# Fitting a nanobody to a NUDIX hydrolase

The site on this NUDIX hydrolase from Alphaproteobacteria mixes exposed hydrophobic side chains with glutamates, a lysine and open loop backbone. A binder must cover the greasy parts without burying polar groups that have no partner. Everything said here about structure and binding is computed, not measured.

Target: MASQETFVAQSGIIPYRNKGKDLEVLLITSVGSSRWILPKGHIEDGMSPRESATKEALEEAGVNGTVSTKKIGDYTYSKKEKKNGPIYKVDIYAMHVNFELEIWPEEGERRRKWMPIQEAIKSVNEKGLRSVIRHFSELMGK

Starting nanobody: QVQLVESGGGLVQAGGSLRLSCAASGSIRRPKLDGWYRQAPGKQRELVAAIKKSGRTKYADSVKGRFTLSRDNAKNTVYLQMNSLKPEDTAVYYCNVLTRGLYWGQGTQVTVSS

Computed backbone of the complex, before any changes:
């Protein structure tokens, strides 16, 4: 059995905006289970993690913007339906959203919702993901 | 690299027609989304029409029935046929393509005189 220190590499985006003095983040629903998550996916061949995460934000959430040069955190997860399946590690970059598409590739398969960041933290079931969002809240002084 | 070139803009009388073209160069084989947006002075850029890889389309309510989006996959070109033009359609029109990233053209001016 291969060592568990080898993760399936993924990257994703925490899309954010300022609404007055409040910080909001954009969550999307997972396909199938409709849990609130961040846009993310496997890192495509020929792309950096940052580039791949930016692409996932466009495809899954229909957003674009200014992306942080370095990841702001990471988390791991496994899929409940697959016993002995791989462990995924998701590098998360922050995106200050400046454009939202009204039609995007995964529109209709996923919902998207802007939430105050404290509501977003409460809405996420995955503990690792919640910790990343909480960490982002602390980085932004909120 | 993907480069998008719009053409077909210009000055036209109200009630007239124009056909915009957006030709893509570079390595685009199966765009996930093609579209047209427009921006009038003092306004934000707004959707005009878009088409997903699936063939599903969306039109702004203000252009439904007057504008028709089509795509020629062999030429990597998207067209916007604009009929029954109104002065309110005056704007810079931008095409976009989503593939591995979101690419925009430089824009083409459409001016509709009354």
């Amino acid at each position: 059995m291969a060592s568990q220190e080898t993760f399936v590499a993924q990257s994703g985006i925490i899309p954010y905006r300022n609404k007055g003095k409040d910080l909001e983040v954009l969550l999307i629903t997972s396909v199938g289970s409709s849990r609130w998550i961040l846009p993310k996916g496997h890192i495509e061949d020929g792309m950096s993690p940052r580039e791949s995460a930016t692409k996932e934000a466009l495809e899954e959430a229909g957003v674009n913007g200014t992306v942080s040069t370095k990841k702001i955190g990471d988390y791991t997860y496994s899929k409940k339906e697959k016993k002995n399946g791989p462990i995924y590690k998701v590098d998360i970059y922050a995106m200050h959203v400046n454009f939202e598409l009204e039609i995007w590739p995964e529109e209709g398969e996923r919902r998207r919702k802007w939430m105050p960041i404290q509501e977003a933290i409460k809405s996420v079931n995955e503990k690792g993901l919640r910790s990343v969002i909480r960490h982002f809240s602390e980085l932004m002084g909120k | 690299q993907v480069q998008l070139v719009e053409s077909g803009g210009g000055l036209v009388q109200a009630g007239g027609s124009l056909r915009l073209s957006c030709a893509a160069s570079g390595s685009i084989r199966r765009p996930k989304l093609d579209g047209w947006y427009r921006q009038a002075p003092g306004k934000q850029r707004e959707l005009v029409a878009a088409i997903k890889k699936s063939g599903r389309t969306k039109y702004a309510d203000s252009v439904k029935g007057r504008f028709t989006l089509s795509r020629d996959n062999a030429k990597n070109t998207v067209y916007l046929q604009m009929n029954s033009l109104k002065p309110e359609d005056t704007a810079v029109y931008y095409c976009n393509v989503l593939t591995r990233g979101l690419y925009w053209g430089q824009g083409t001016q459409v001016t509709v005189s009354s």

Numbering is sequential along each chain, not an antibody scheme. Each mutant is built on and compared with the template, the best design so far.

Initially, binder L33, K52 and K58 gather around I103 in a target loop, with both lysines hydrogen-bonding to that loop's backbone. The binder's CDR3 lies across target L58, on a helix, and its framework covers target F99.

## 1. T57I+L98V+G101F

Once T57I+L98V+G101F is in the sequence, predicted affinity is higher. In CDR3, the smaller V98 keeps leucine's contacts with target L58 and P105, and F101 brushes target M47 and L58. CDR2 position 57 makes no lasting contact either way. Binder Y37 gains target L101 and a hydrogen bond to the target's E102 backbone, while binder R45 reaches target F99. The framework may be seating more closely, though no single replacement can take the credit. This becomes the template.

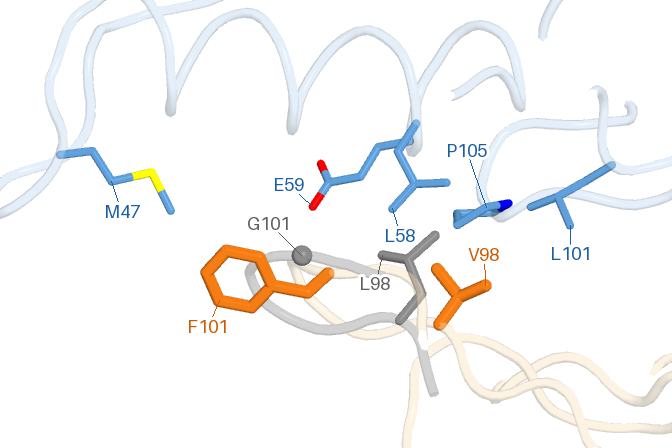
L98V and G101F near target M47, L58 and P105, with old side chains gray, new ones orange and target residues blue. Dashes in these pictures mark polar contacts in a single prediction; the discussion ignores those that don't recur across predictions.

## 2. L33Q+K52R+R100L

Bearing L33Q+K52R+R100L, the binder is predicted to bind much less strongly. In CDR1, Q33 still meets target I103 and W104 and adds a backbone hydrogen bond. In CDR2, R52 loses lysine's contact and hydrogen bond with target P105, and in CDR3, L100 gives up the salt bridge to target E44. Arginine keeps the charge at 52, but its broad, flat tip may fit the loop poorly.

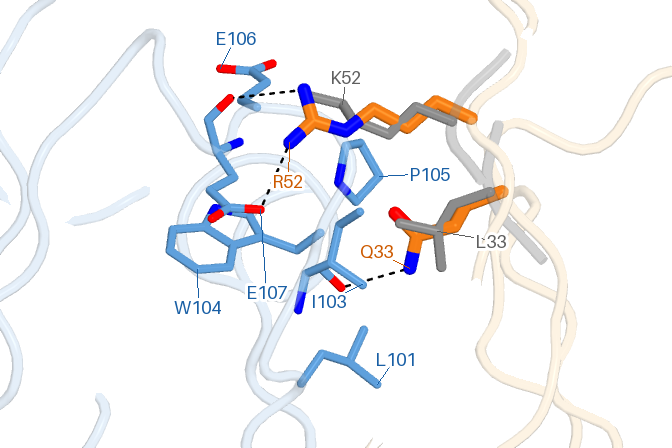
K52R and L33Q beside target I103, W104, P105 and E107.

## 3. R56I+N96T+R100G

According to the structural model, R56I+N96T+R100G leaves binding about the same. Binder positions 56 (CDR2) and 100 lose their salt bridges to target E107 and E44, leaving only glancing contacts, and T96 in CDR3 loses a faint touch on target L101. Both bridges look dispensable, perhaps because water competes well for surface charges. The template stays.

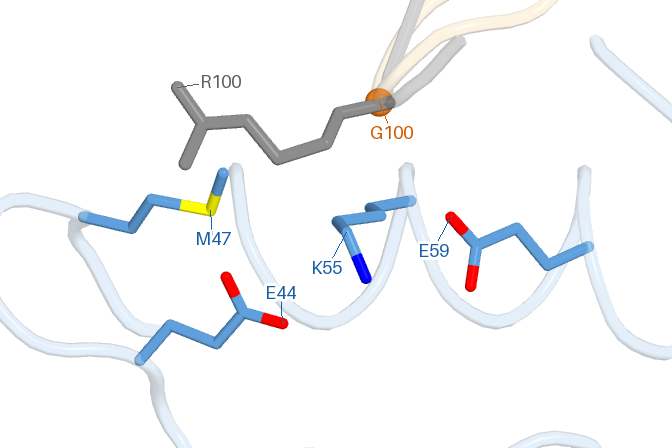
R100G with target E44, M47, K55 and E59.

## 4. R100S+F101M+L102I

Per the model, R100S+F101M+L102I probably lowers affinity. Binder S100 keeps target K55 but loses E44 and M47, and M101 only grazes target L58. Binder I102 retains leucine's contacts with target L58, N64 and L101. Since mutant 3 tolerates losing R100, suspicion falls on the missing ring at 101 or the altered branching at 102.

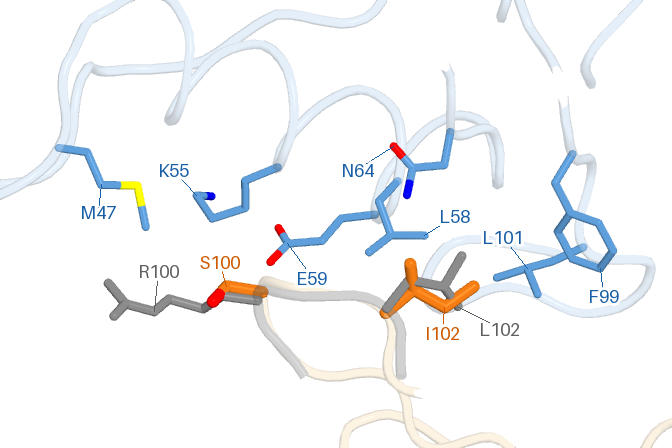
L102I and R100S with target M47, K55, L58, N64 and L101.

## 5. L33P+K52R+R56S

If the binder is given L33P+K52R+R56S, it is expected to bind far worse. Binder P33 loses target I103 and W104, and S56 loses target E107. R52 forms a salt bridge to E107 but gives up lysine's backbone hydrogen bonds. The binder shifts, and its K32 leaves target E59 and P105. A charge pair seems a poor exchange for a close fit to the loop.

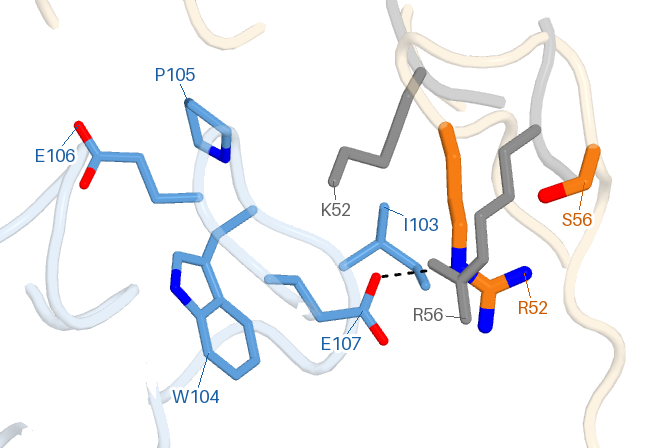
K52R and R56S alongside target I103, P105 and E107.

## 6. L33G+K52N+R56K

In this model, L33G+K52N+R56K appears to leave the binder much worse at binding. K56 preserves the salt bridge to target E107, but G33 has no side chain to offer target I103, and the shorter N52 makes no backbone hydrogen bonds. Binder L47 and K58 also lose their bonds to the target's E102 backbone, suggesting that the grip loosens along the whole loop.

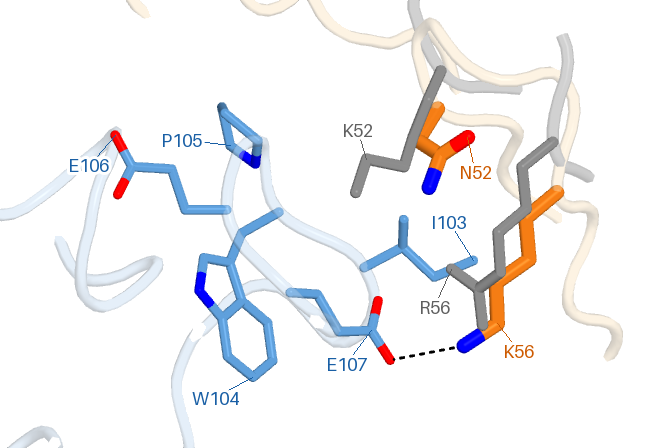
K52N and R56K against the target loop from I103 to E107.

## 7. R56H+V98P+F101Y

Once R56H+V98P+F101Y is in place, modelled affinity drops sharply. The binder docks differently: H56 and Y101 have no steady partners, and P98 meets target K55 instead of L58 and P105. Proline removes a backbone NH and restricts the chain, which may reshape CDR3, although the other replacements could contribute.

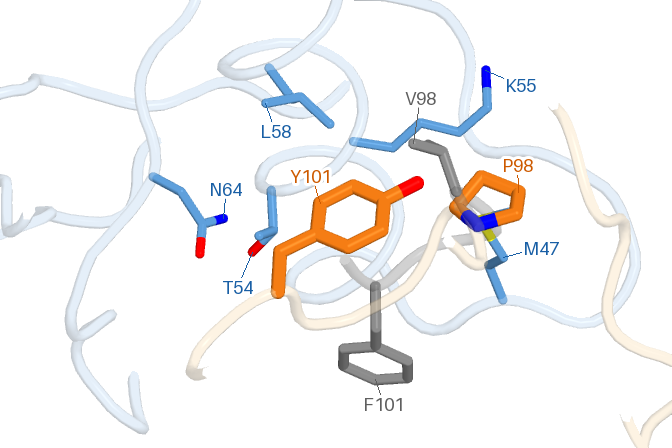
V98P and F101Y near target M47, K55 and L58, with the old binder laid onto the new pose.

## 8. P31I+R56Y+R100P

Bearing P31I+R56Y+R100P, the binder is predicted to bind more strongly. Y56 trades the salt bridge to target E107 for contact with target I103. P100 gives up target E44 and M47 but stays against K55, and neighbouring binder F101 now rests on target E51 and K55 as well as M47. CDR1 position 31 has no steady contact before or after.

Tyrosine plausibly adds hydrophobic cover, and proline may steady CDR3 while removing a positive charge near target K55. The gain comes despite binder K32, V98 and L102 losing contact with target E59, P105 and L101, respectively. All three replacements enter the template.

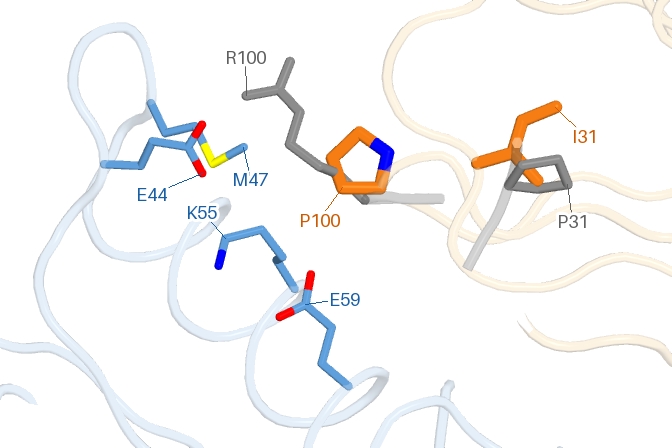
R100P and P31I, with target E44, M47, K55 and E59.

## 9. L33F+Y56F+F101R

According to the structural model, L33F+Y56F+F101R greatly decreases binding. No reliable complex emerges, so the new contacts are unknown. Phenylalanine at 33 may crowd target I103, and R101 would put a positive charge where the ring met target M47 and K55. The effect of removing the hydroxyl at 56 cannot be separated.

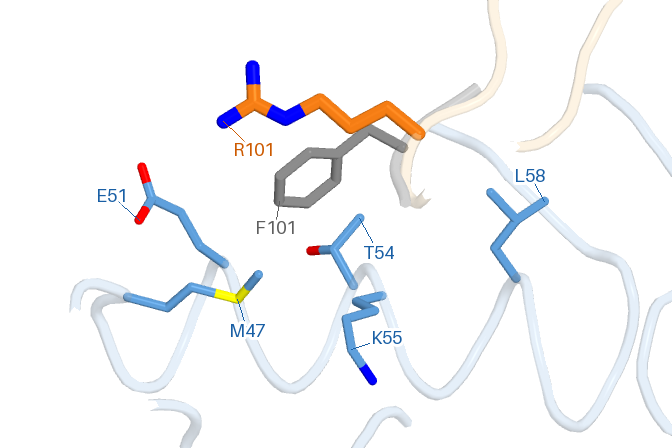
F101R with target M47, E51 and K55.

## 10. K52L+K58T+F101H

Per the model, K52L+K58T+F101H probably lowers affinity a great deal. The side chain of L52 cannot donate lysine's hydrogen bonds to the target's W104 and E107 backbone. T58, also in CDR2, keeps target I103 but loses the E102 backbone bond and an E107 salt bridge. The more polar H101 merely skims target L58. Both the loop and the helix appear to lose anchors.

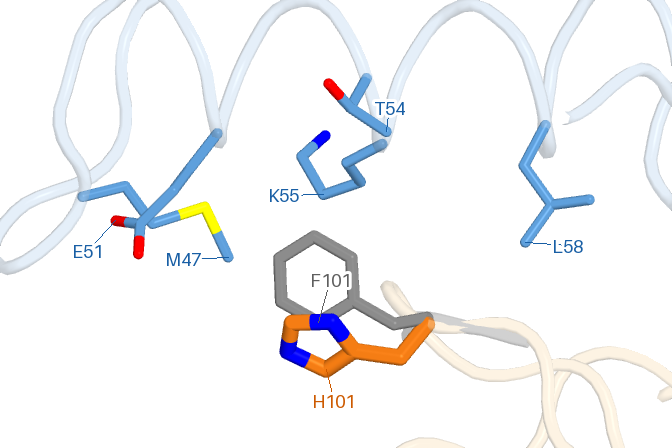
F101H with target M47, E51, K55 and L58.

## 11. L33P+N96Y+V98L

If the binder is given L33P+N96Y+V98L, it will likely bind far worse. The model finds no convincing placement. L98 restores a residue that docks well in the starting design, so likelier causes are P33, which loses target I103 in mutant 5, or a bulky Y96 near target L101.

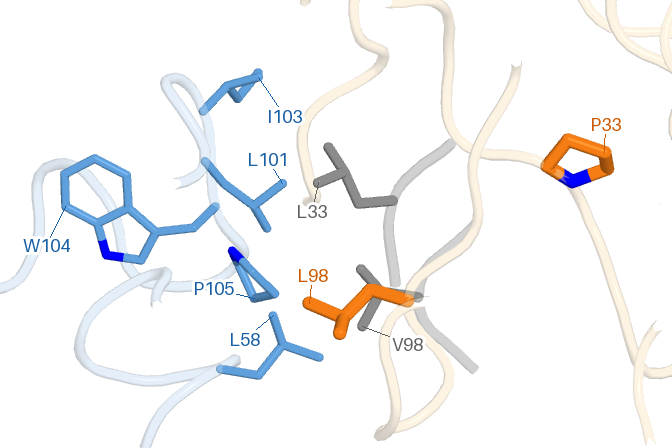
V98L and L33P near target L58 and I103, with the mutant laid onto the template's pose.

## 12. K52N+P100W+F101L

In this model, K52N+P100W+F101L appears to weaken binding severely. N52 here hydrogen-bonds to the backbone of target W104, P105 and E107, and W100 reaches target M47. However, L101 loses the ring's hold on target M47, E51 and K55, and binder Y37 detaches from target F99, L101 and E102. Local gains seem to come at the expense of the framework's seating.

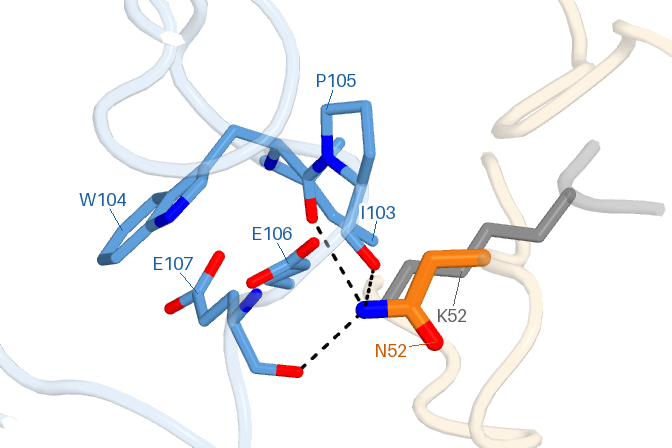
K52N beside target W104, P105 and E107.

## 13. L33W+K52W+K58V

Once L33W+K52W+K58V is introduced, predicted affinity falls steeply. No trustworthy arrangement is found. All three binder positions touch target I103 in the template, so two indoles may overfill that space, while both lysine amines that bind the target backbone are gone.

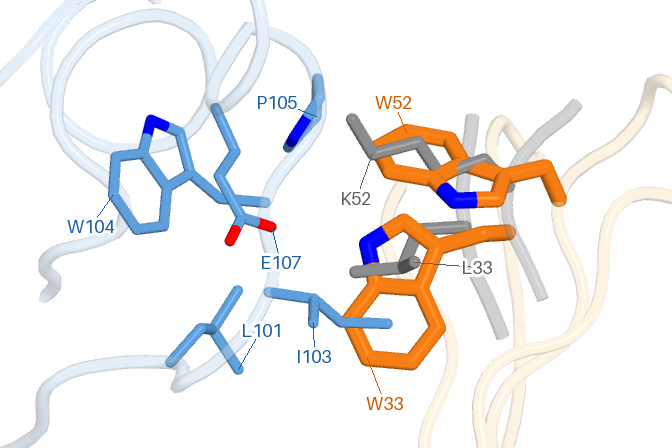
K52W and L33W around target I103, W104 and P105.

## 14. L33V+D34E+V98I

Bearing L33V+D34E+V98I, the binder is computed to bind much less strongly. V33 touches target I103, W104 and P105, and I98 extends beyond target L58 to L101, W104 and P105. CDR1 position 34 stays out of steady contact. Binder F101 loses target E51 and K55, but the contacts otherwise look richer and do not readily explain so large a loss.

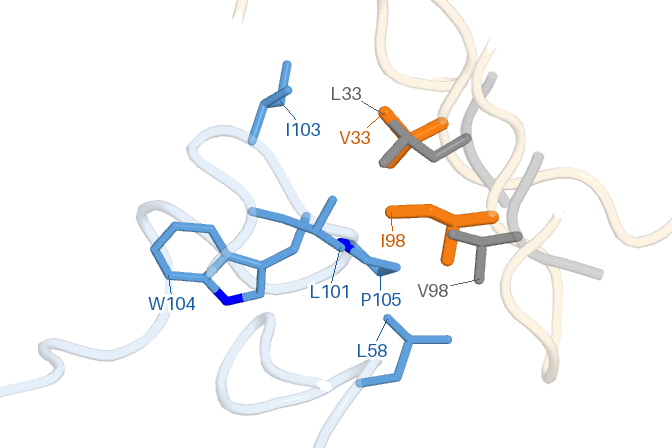
V98I and L33V with target L58, L101, I103, W104 and P105.

## 15. V98I+F101N+L102R

According to the structural model, V98I+F101N+L102R sharply decreases binding. The binder adopts another orientation, with I98 against target T54, K55 and L58. N101 only brushes target R50, and R102 loses target L58 and N64. Making both hydrophobic CDR3 residues polar probably removes much of what holds this loop on the helix.

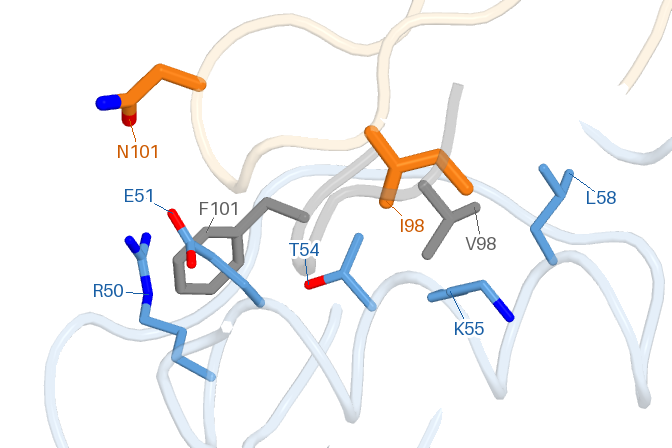
V98I and F101N near target R50, T54, K55 and L58, with the old binder laid onto the new pose.

## 16. K52T+K58F+P100W

Per the model, K52T+K58F+P100W probably costs a great deal of affinity. T52 loses steady contact, and F58 keeps target I103 without lysine's polar bonds. W100 spreads over target E44, M47 and K55, but binder F101 loses target E51 and K55, and binder Y56 leaves target I103. Added aromatic surface apparently cannot make up for these losses.

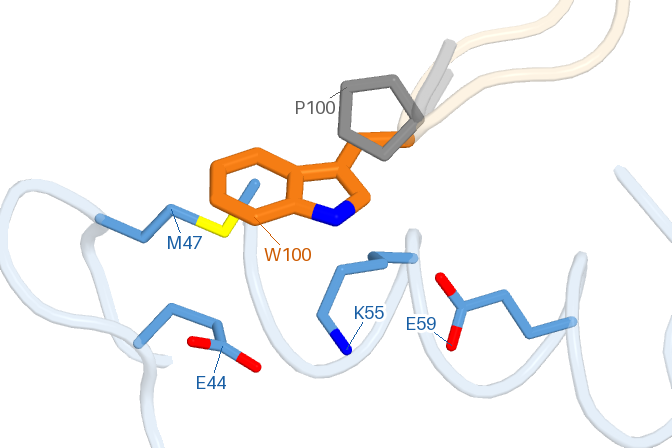
P100W with target E44, M47, K55 and E59.

## 17. L33F+F101M+L102F

If the binder is given L33F+F101M+L102F, it is expected to bind far worse. The complex is too uncertain to read. Rings at 33 and 102 may be too bulky beside target I103 and L58, and M101 recurs from the weaker mutant 4.

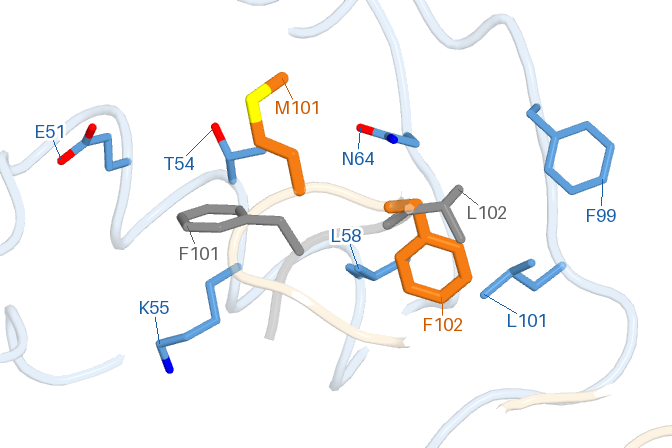
L102F and F101M near target K55, L58 and N64, with the mutant laid onto the template's pose.

## What this target wants from a binder

The best design is mutant 8, carrying P31I+R56Y+T57I+L98V+R100P+G101F. It is predicted to bind far better than the start, with a confidently modelled interface.

Final nanobody: QVQLVESGGGLVQAGGSLRLSCAASGSIRRIKLDGWYRQAPGKQRELVAAIKKSGYIKYADSVKGRFTLSRDNAKNTVYLQMNSLKPEDTAVYYCNVVTPFLYWGQGTQVTVSS

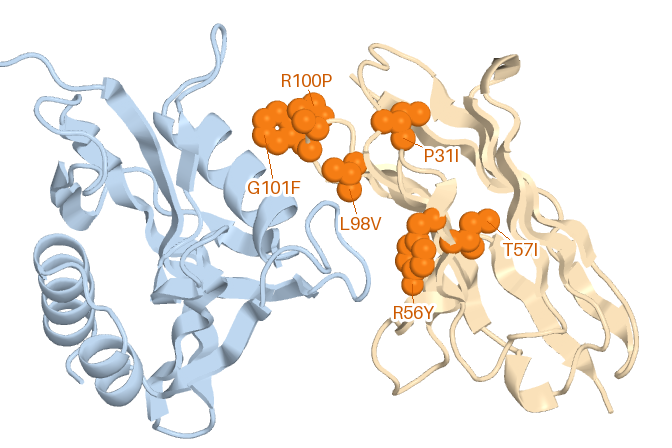
The final complex, with the target pale blue, the binder pale orange and side chains that differ from the start as orange spheres.

On the target loop, the predictions favor surrounding I103 with binder L33, L47, Y56 and the hydrocarbon stems of K52 and K58. The lysine tips then bond to the target backbone, K52 at W104 and E107, and K58 at E102. Every mutant that alters L33 or K52 fares far worse, although no replacement is tested alone and K58 only ever changes together with K52.

On the helix, they favor a compact hydrophobic CDR3: V98 and L102 against target L58, P100 against target K55, and a phenylalanine at 101 over target M47, E51 and K55. Framework Y37, R45 and W104 cover target F99 and, being unvaried, are best retained.

The predictions argue against large rings at binder 33, 52 or 102, polar residues at 101 or 102, and giving up the CDR2 lysines. Salt bridges from binder 56 and 100 appear expendable, and extra contacts are not favored when they come with F101 or Y37 lifting off the target.